The binder covers a mostly helical surface of its target, a Rap1a immunity protein domain-containing protein, where aromatic and aliphatic side chains lie beside acidic ones. It is a nanobody, and both chains are numbered sequentially, without an antibody scheme. All structures here are computed models, and all outcomes are predictions drawn from them, not measurements.

Target sequence: MKKLIIIFLALIATPYGHAGTLNWYRVNCIEDSSKVGICNAVVSSTISGIISGYAVADKKPFFCENRYFASEYLHTANRFKPYAKSLTENTYTIKQQKSILLSDFIVEYLKSDLPLEECSDK

Starting binder: EVQLVESGGGLVQPGGSLRLSCAASGRTFRFHTMGWYRQAPGKGRELVAGIITGFDLPGYADSVKGRFTISRDNAKNTLYLQMNSLRPEDTAVYYCAFKRVTVRGGPVENYQYWGQGTLVTVSS

This is the structural model for those sequences.
Amino acid sequence: MKKLIIIFLALIATPYGHAGTLNWYRVNCIEDSSKVGICNAVVSSTISGIISGYAVADKKPFFCENRYFASEYLHTANRFKPYAKSLTENTYTIKQQKSILLSDFIVEYLKSDLPLEECSDK
Amino acid sequence: EVQLVESGGGLVQPGGSLRLSCAASGRTFRFHTMGWYRQAPGKGRELVAGIITGFDLPGYADSVKGRFTISRDNAKNTLYLQMNSLRPEDTAVYYCAFKRVTVRGGPVENYQYWGQGTLVTVSS
């Protein structure tokens, strides 16, 4: 019983460095091509959650949400991967990638993709 | 177009300090990283310090850790390098470099902008 409690607490204490980081995405989605479905789903679900958060707050997002409707989530995830590949391979150190949350990195991507003033419904 | 201009280099005695500045002029973009590189005579160009702008996350080469501090001023679009406890081996031409990554045109595009360099000489 004490041994199981220690093991369980140790597993809970380390997840920050393994999942939810840019380093996790590099290892599992850029360097490993066998997980395309989960990799696209993580990005698409994160963007969908951001859009839902703005909708709940009755606020307009800082990016063109109509480019990120459900039918376009796969397109967005496919454009995200080359963006992340460029930064992880050419710009950020591995130590930096371990300290960047994937959700925060996706927010930075949305700021870079298409400014609000260039949305088609304007 | 973006132009980067370094300033603050010069001659300093060992143990002294200098503060380098890099000002961006022209069209203002969101840059993903800003950094300082140096090239000593007969050597390759090496990264000294960099900052990931979106996360304000600095990084340093081991040779300058604890002596140099990178910072920036968002309002002035200016990058700084505070160099303390200078040593003769820090003698080099120092360059600033800003990098921008975009996907607006579909394919990923990488833009890197360099300054002209500023000479730092550490000598008695």
């Amino acid at each position: 019983m004490k041994k199981l409690i220690i093991i369980f607490l140790a597993l809970i204490a380390t997840p920050y460095g393994h999942a939810g980081t840019l380093n996790w995405y590099r290892v599992n989605c850029i360097e490993d091509s066998s997980k395309v479905g989960i990799c696209n789903a993580v990005v698409s679900s994160t963007i969908s959650g951001i859009i839902s958060g703005y909708a709940v707050a009755d606020k307009k997002p800082f990016f063109c949400e109509n480019r990120y409707f459900a039918s376009e989530y796969l397109h967005t995830a496919n454009r995200f991967k080359p963006y992340a590949k460029s930064l992880t391979e050419n710009t950020y150190t591995i130590k930096q990638q371990k300290s960047i949350l994937l959700s925060d990195f996706i927010v930075e991507y949305l700021k870079s993709d298409l400014p609000l003033e260039e949305c088609s419904d304007k | 177009e973006v132009q980067l201009v370094e300033s603050g280099g010069g001659l300093v005695q060992p143990g002294g300090s200098l503060r380098l500045s890099c000002a961006a002029s022209g069209r203002t973009f969101r840059f993903h990283t800003m950094g300082w590189y140096r090239q000593a005579p007969g050597k390759g160009r090496e990264l000294v310090a960099g900052i990931i702008t979106g996360f304000d996350l600095p990084g340093y080469a081991d040779s300058v850790k604890g002596r140099f501090t990178i910072s920036r001023d968002n309002a002035k679009n200016t990058l700084y390098l505070q160099m303390n406890s200078l040593r003769p081996e820090d003698t080099a031409v120092y360059y600033c470099a800003f990098k921008r990554v975009t996907v607006r045109g579909g394919p990923v595009e990488n833009y890197q902008y360099w300054g002209q360099g500023t000479l730092v000489t550490v000598s008695s």

Initially, the binder's CDR1 loop sets His32 against target Tyr83 and Leu87. In CDR2, Ile52, Phe55 and Leu57 cover a patch around target Tyr92, Gln96 and Ile100, while CDR3 gathers valines around target Tyr83. Each variant mutates the running best, which begins as this binder.

## Positions 52 and 105

What does mutating isoleucine 52 to leucine and glycine 105 to alanine do to binding?

Result: It enhances predicted binding, and both mutations are kept.

Leu52 rests against target Tyr92 and Gln96 as isoleucine did, while position 105 stays without lasting contact. Binder Phe55 now reaches Tyr92, although Thr33 and Leu57 lose some packing. Neither mutation can be credited separately.

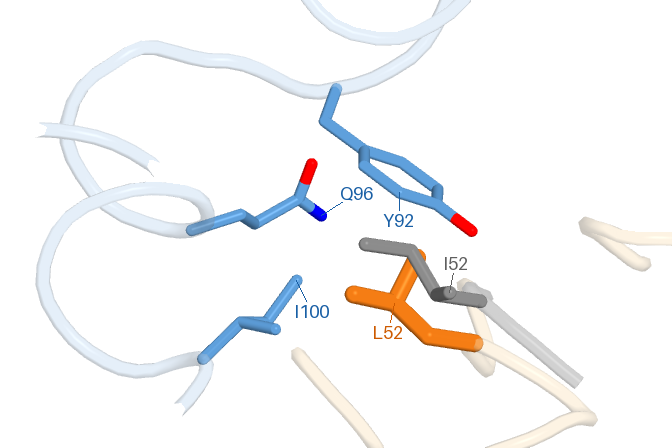
Isoleucine 52 to leucine beside Tyr92, Gln96 and Ile100, with the old side chain gray, the new one orange and target residues blue. Throughout, dashed lines are the polar contacts of just the one model drawn; the text follows the consensus of the predictions, so the two can differ.

## Position 103

Does valine 103 to proline improve recognition of the target?

Result: Yes, predicted recognition improves, and the proline is carried forward.

Valine touched target Arg79 and Tyr83, with a backbone hydrogen bond to Arg79. Proline gives up Arg79 and lies against target Tyr83, Tyr109, Ser112 and Asp113. Its ring probably suits the tyrosines and may steady the loop.

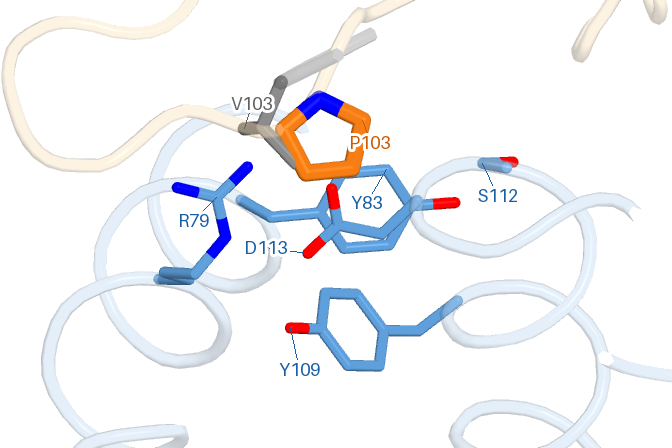
Valine 103 to proline among target Arg79, Tyr83, Tyr109 and Asp113.

## Positions 33, 57, 101 and 104

Are threonine 33 to proline, leucine 57 to proline, valine 101 to serine and arginine 104 to asparagine together a help, a hindrance or neither?

Result: A large predicted hindrance, so the running best stands.

The variant cannot be placed reliably on the target. Val101 had covered target Tyr83 and Leu87, while the other three only grazed the surface. Lost hydrophobic packing or proline-distorted loops could be responsible.

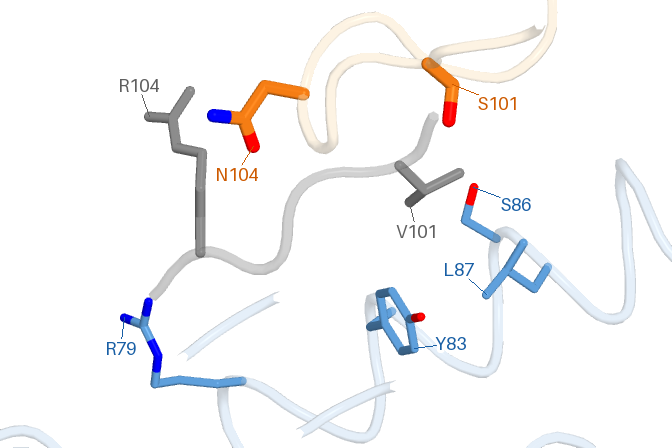
Valine 101 to serine and arginine 104 to asparagine, overlaid on the earlier pose near target Arg79, Tyr83 and Leu87.

## Position 55

With phenylalanine 55 to tyrosine, would the binder hold on more firmly?

Result: No, far less firmly by prediction, and phenylalanine stays.

Phe55 nestles among target Tyr92, Ile100, Asp104, Phe105 and Glu108. With tyrosine, no convincing complex emerges. Since only a hydroxyl is added, the site probably lacks room for it or a partner to offset its burial.

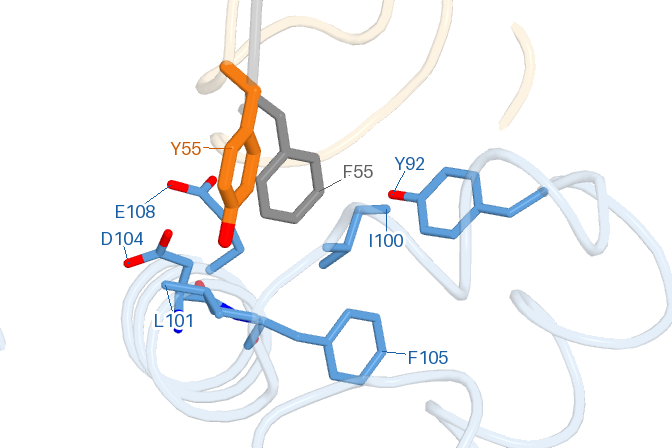
Phenylalanine 55 to tyrosine, overlaid on the earlier pose near target Ile100, Asp104 and Phe105.

## Positions 54 and 110

Were the binder to carry glycine 54 to asparagine and asparagine 110 to lysine, how would it fare?

Result: Worse than the running best, as modelled, so the pair is dropped.

Asn54 hydrogen-bonds to target Glu108, which glycine only brushed. However, Lys110 loses asparagine's bond to target Ser86, and binder Lys99 loses its bond to target Thr91. In this setting, the losses may outweigh the gain.

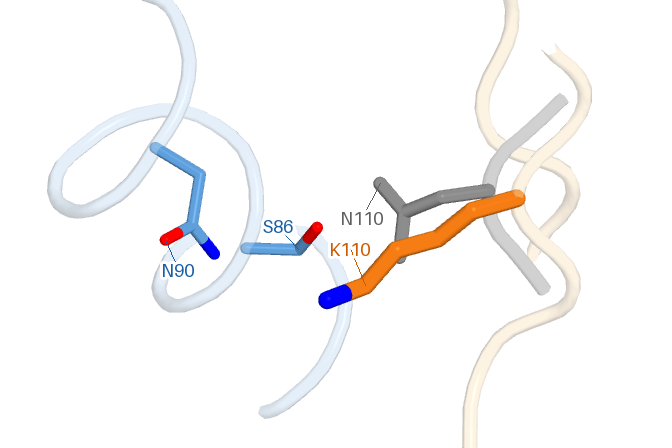
Asparagine 110 to lysine beside target Ser86 and Asn90.

## Positions 32 and 54

How do histidine 32 to aspartate and glycine 54 to asparagine affect binding?

Result: They greatly impair predicted binding and are set aside.

Asn54 again bonds to target Glu108. Asp32 keeps histidine's hydrogen bond to target Tyr83 and contact with Leu87, but loses the packing against Tyr83 and the bond to Ser112. Removing the ring may be costly here, though this variant does not isolate it.

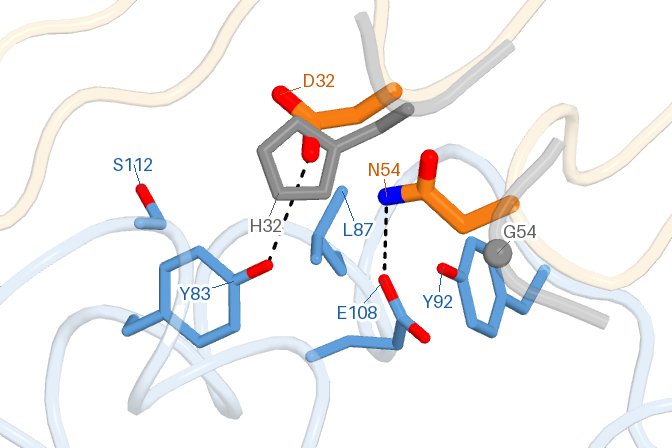
Histidine 32 to aspartate and glycine 54 to asparagine near target Tyr83, Leu87, Glu108 and Ser112.

## Position 52

Does reverting leucine 52 to isoleucine improve recognition?

Result: No, predicted recognition worsens sharply, and the running best is unchanged.

Leucine lay against target Tyr92 and Gln96, and the revertant finds no dependable placement. Yet isoleucine made those contacts in the starting binder, which suggests that the preferred branching depends on the surrounding sequence.

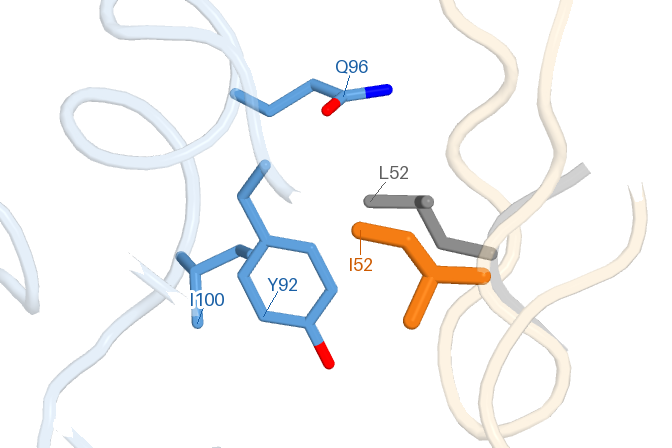
Leucine 52 to isoleucine beside target Tyr92, Gln96 and Ile100.

## Positions 32 and 55

What is your verdict on histidine 32 to phenylalanine with phenylalanine 55 to proline: help, hindrance or neither?

Result: A severe predicted hindrance, and neither is kept.

The binder's placement becomes uncertain. Phenylalanine cannot reproduce histidine's hydrogen bonds to target Tyr83 and Ser112, and proline is probably too small for the space beside target Ile100 and Phe105. Either change could be to blame.

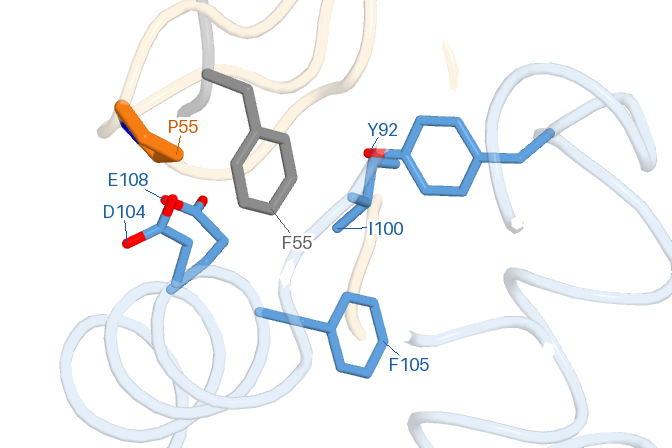
Phenylalanine 55 to proline among target Tyr92, Ile100 and Phe105.

## Positions 32, 52, 109 and 110

Would histidine 32 to aspartate, leucine 52 to isoleucine, glutamate 109 to leucine and asparagine 110 to lysine give a firmer hold?

Result: Yes, a firmer hold is predicted, and all four join the running best.

Asp32 retains only the hydrogen bond to target Tyr83, Ile52 keeps leucine's partners, and Lys110 loses the bond to target Ser86. Position 109 has no lasting contact before or after. Meanwhile, binder Gly50 and Leu57 gain backbone hydrogen bonds to target Gln96, suggesting that CDR2 settles differently. Three of these mutations appeared in losing variants, so the combination seems to matter.

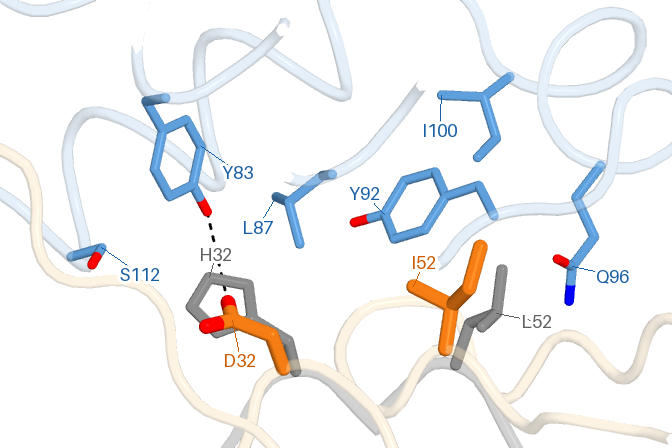
Histidine 32 to aspartate and leucine 52 to isoleucine near target Tyr83, Leu87, Tyr92 and Gln96.

## Position 53

How would a binder carrying threonine 53 to isoleucine fare?

Result: Far worse than the running best in the prediction, so threonine remains.

Neither side chain steadily touches the target, so direct contacts do not explain this. The effect may be indirect: binder Gly50 loses its bond to target Gln96, and binder Val108 leaves target Tyr83.

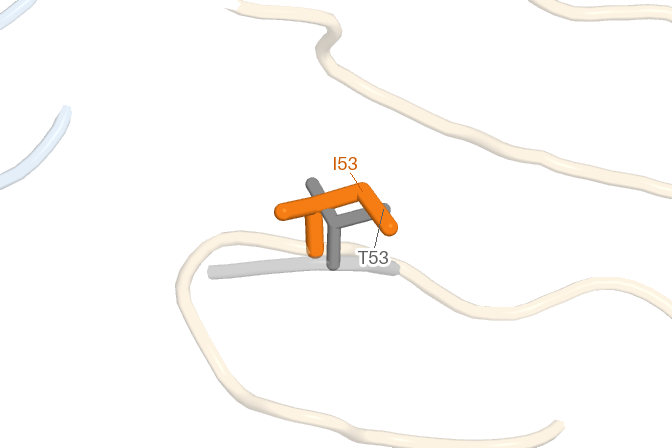
Threonine 53 to isoleucine, with no target residue near enough to draw.

## Positions 103 and 104

What do proline 103 to valine and arginine 104 to serine do to binding?

Result: They strongly impair predicted binding, and both are discarded.

Val103 regains the backbone bond to target Arg79 but loses contact with Ser112. Ser104 makes a backbone bond to target Arg67, whereas arginine skimmed Asn78 and Arg79. Binder Val108 also leaves target Tyr83. The outcome fits proline's earlier advantage, although serine may contribute.

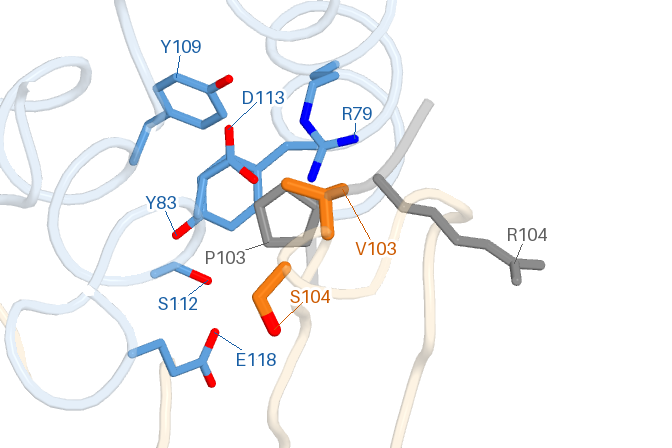
Proline 103 to valine and arginine 104 to serine near target Arg79, Tyr83 and Ser112.

## Positions 52 and 99

Do isoleucine 52 to threonine and lysine 99 to aspartate confer better recognition?

Result: No, predicted recognition is much worse, and neither is retained.

No trustworthy arrangement emerges. Threonine offers target Tyr92 and Gln96 less nonpolar surface than isoleucine, while aspartate reverses a charge lying close to target Asn90 and Thr91. Either might unsettle the interface.

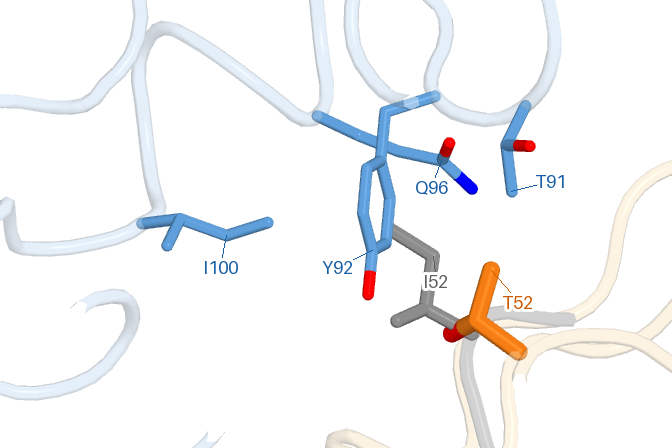
Isoleucine 52 to threonine beside target Tyr92, Gln96 and Ile100.

## Position 54

Is glycine 54 to arginine a help, a hindrance or neither?

Result: A major predicted hindrance, and the running best stands.

Where glycine hardly reached target Glu108, arginine forms a salt bridge with it and hydrogen-bonds to its backbone and to target Ser112. Binder Asp32 loses its bond to target Tyr83, but the contacts do not explain so large a drop. Confining a long, flexible side chain may carry a cost.

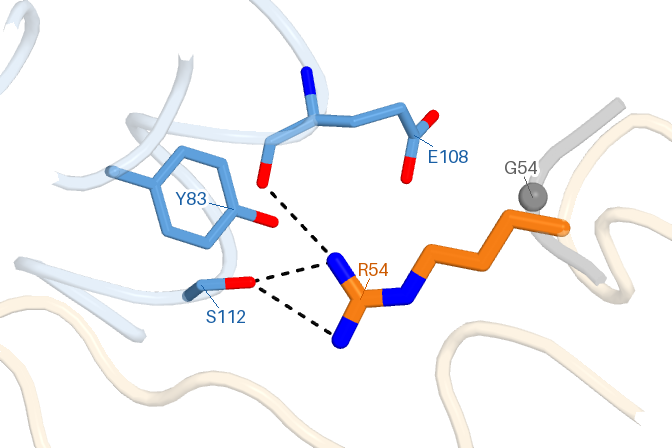
Glycine 54 to arginine near target Tyr83, Glu108 and Ser112.

## Positions 52, 57, 58 and 110

Would isoleucine 52 to valine, leucine 57 to threonine, proline 58 to valine and lysine 110 to serine tighten the binder's hold?

Result: No, the expected hold is far weaker, and all four are dropped.

The variant has no reliable placement. Ile52 and Leu57 together covered target Tyr92, Gln96 and Ile100, whereas Pro58 and Lys110 made only glancing contact. Shrinking the first two plausibly leaves that patch underfilled.

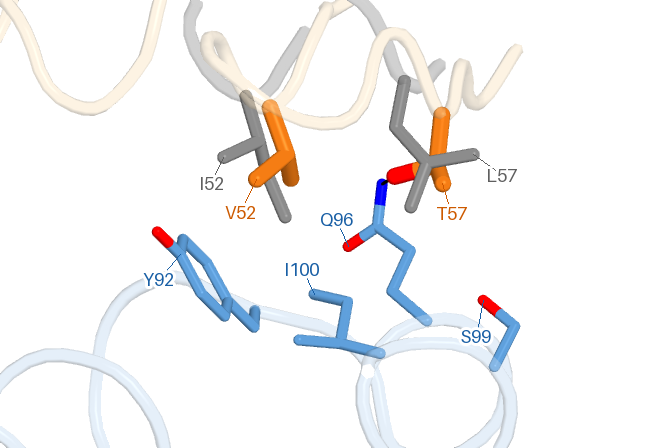
Leucine 57 to threonine and isoleucine 52 to valine near target Tyr92, Gln96 and Ile100.

## Positions 54 and 99

Were the binder to carry glycine 54 to asparagine and lysine 99 to threonine, how would it compare?

Result: It is predicted to fare better and becomes the running best.

Asn54 turns glycine's faint contact with target Glu108 into packing and a hydrogen bond. Thr99, like lysine, only grazes target Thr91. In the binder's framework, Tyr37 now bonds to the backbone of target Asn90 and Leu47 meets Thr91. Binder Arg104 gains a backbone bond to target Arg79, while Asp32 loses its bond to target Tyr83. Asn54 also reached Glu108 in two losing variants, so the shorter residue at 99 may matter, perhaps by letting the framework approach.

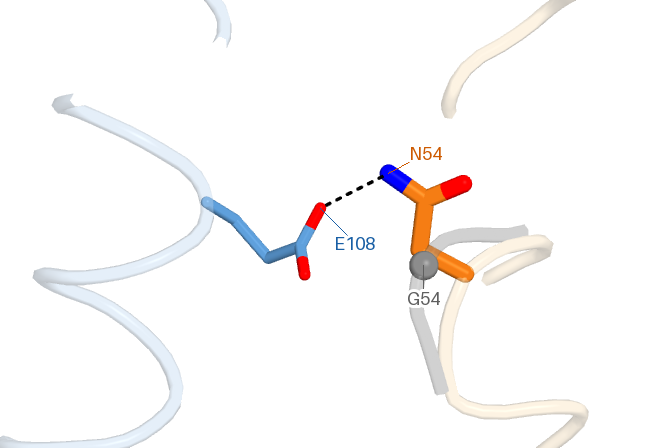
Glycine 54 to asparagine beside target Glu108.

## Positions 53 and 112

What happens to binding with threonine 53 to isoleucine and glutamine 112 to glutamate?

Result: Predicted binding is about unchanged, and the pair is not adopted.

Position 53 still lacks steady contact, and Glu112 loses glutamine's light touch on target Thr91. Ile53 was very costly earlier, so the new background or the accompanying mutation may compensate.

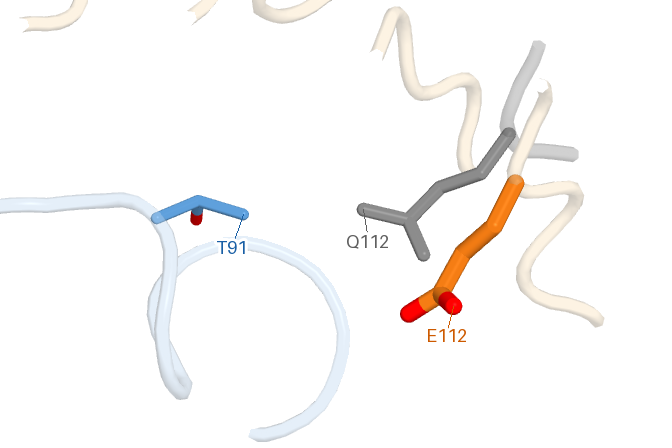
Glutamine 112 to glutamate near target Thr91.

## Positions 54 and 57

Do asparagine 54 to tyrosine and leucine 57 to aspartate improve recognition?

Result: No, computed recognition worsens greatly, and neither is kept.

The complex cannot be modelled with confidence. Tyrosine replaces the hydrogen-bond partner of target Glu108 with a bulky ring. Aspartate puts a charge where leucine lay against target Gln96 and Ile100, probably a poor match for the latter.

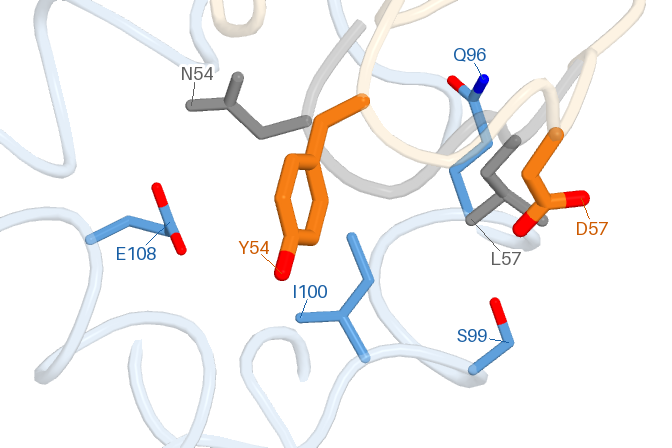
Asparagine 54 to tyrosine and leucine 57 to aspartate, overlaid on the earlier pose near target Gln96, Ile100 and Glu108.

## Positions 33, 57, 58 and 104

Do threonine 33 to serine, leucine 57 to phenylalanine, proline 58 to alanine and arginine 104 to lysine help, hinder or do neither?

Result: They are predicted to hinder greatly, and the running best stands.

No credible placement is found. Thr33 had touched target Thr91 and Tyr92, Leu57 fitted against target Gln96 and Ile100, Pro58 brushed Gln96, and Arg104 made a backbone bond to target Arg79. Several modest changes of shape may add up.

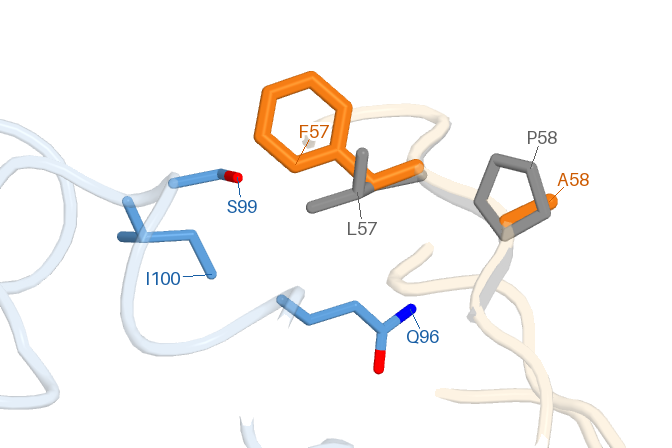
Leucine 57 to phenylalanine and proline 58 to alanine near target Gln96, Ser99 and Ile100.

## What the target wants

Overall best design: EVQLVESGGGLVQPGGSLRLSCAASGRTFRFDTMGWYRQAPGKGRELVAGIITNFDLPGYADSVKGRFTISRDNAKNTLYLQMNSLRPEDTAVYYCAFTRVTPRAGPVLKYQYWGQGTLVTVSS

This binder is predicted to bind far better than the start, with a confidently modelled interface. It differs by Asp32, Asn54, Thr99, Pro103, Ala105, Leu109 and Lys110.

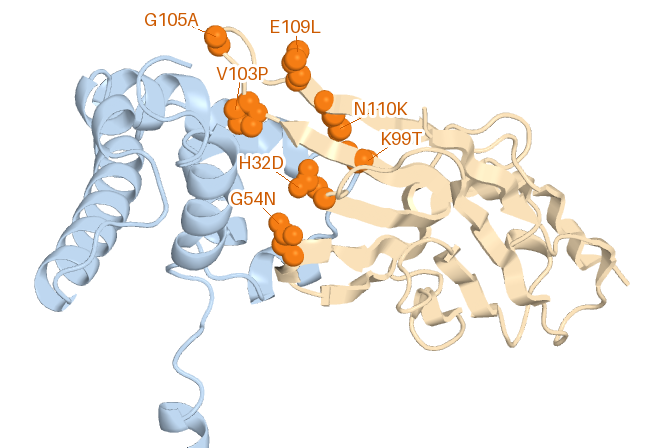
The whole final complex, with the target pale blue, the binder pale orange and side chains that differ from the start as orange spheres.

The predictions favor closely fitted nonpolar side chains in two regions. In CDR2, Phe55 lies against target Ile100, Asp104, Phe105 and Glu108, Leu57 covers target Gln96 and Ile100, and isoleucine or leucine at 52, depending on context, meets target Tyr92. In CDR3, Val101, Pro103 and Val108 surround target Tyr83, with the proline's benefit shown by a single mutation.

Polar contacts border these regions: backbone hydrogen bonds to target Gln96 and Arg79, binder Asn54 against target Glu108, and binder Tyr37 and Lys110 reaching the target's backbone.

The predictions argue against tyrosine at 55 and arginine at 54 and, less directly, against smaller or more polar residues at 52, 57 and 101. They favor preserving fit over simply adding hydrogen bonds, and judging each mutation in the sequence that will carry it.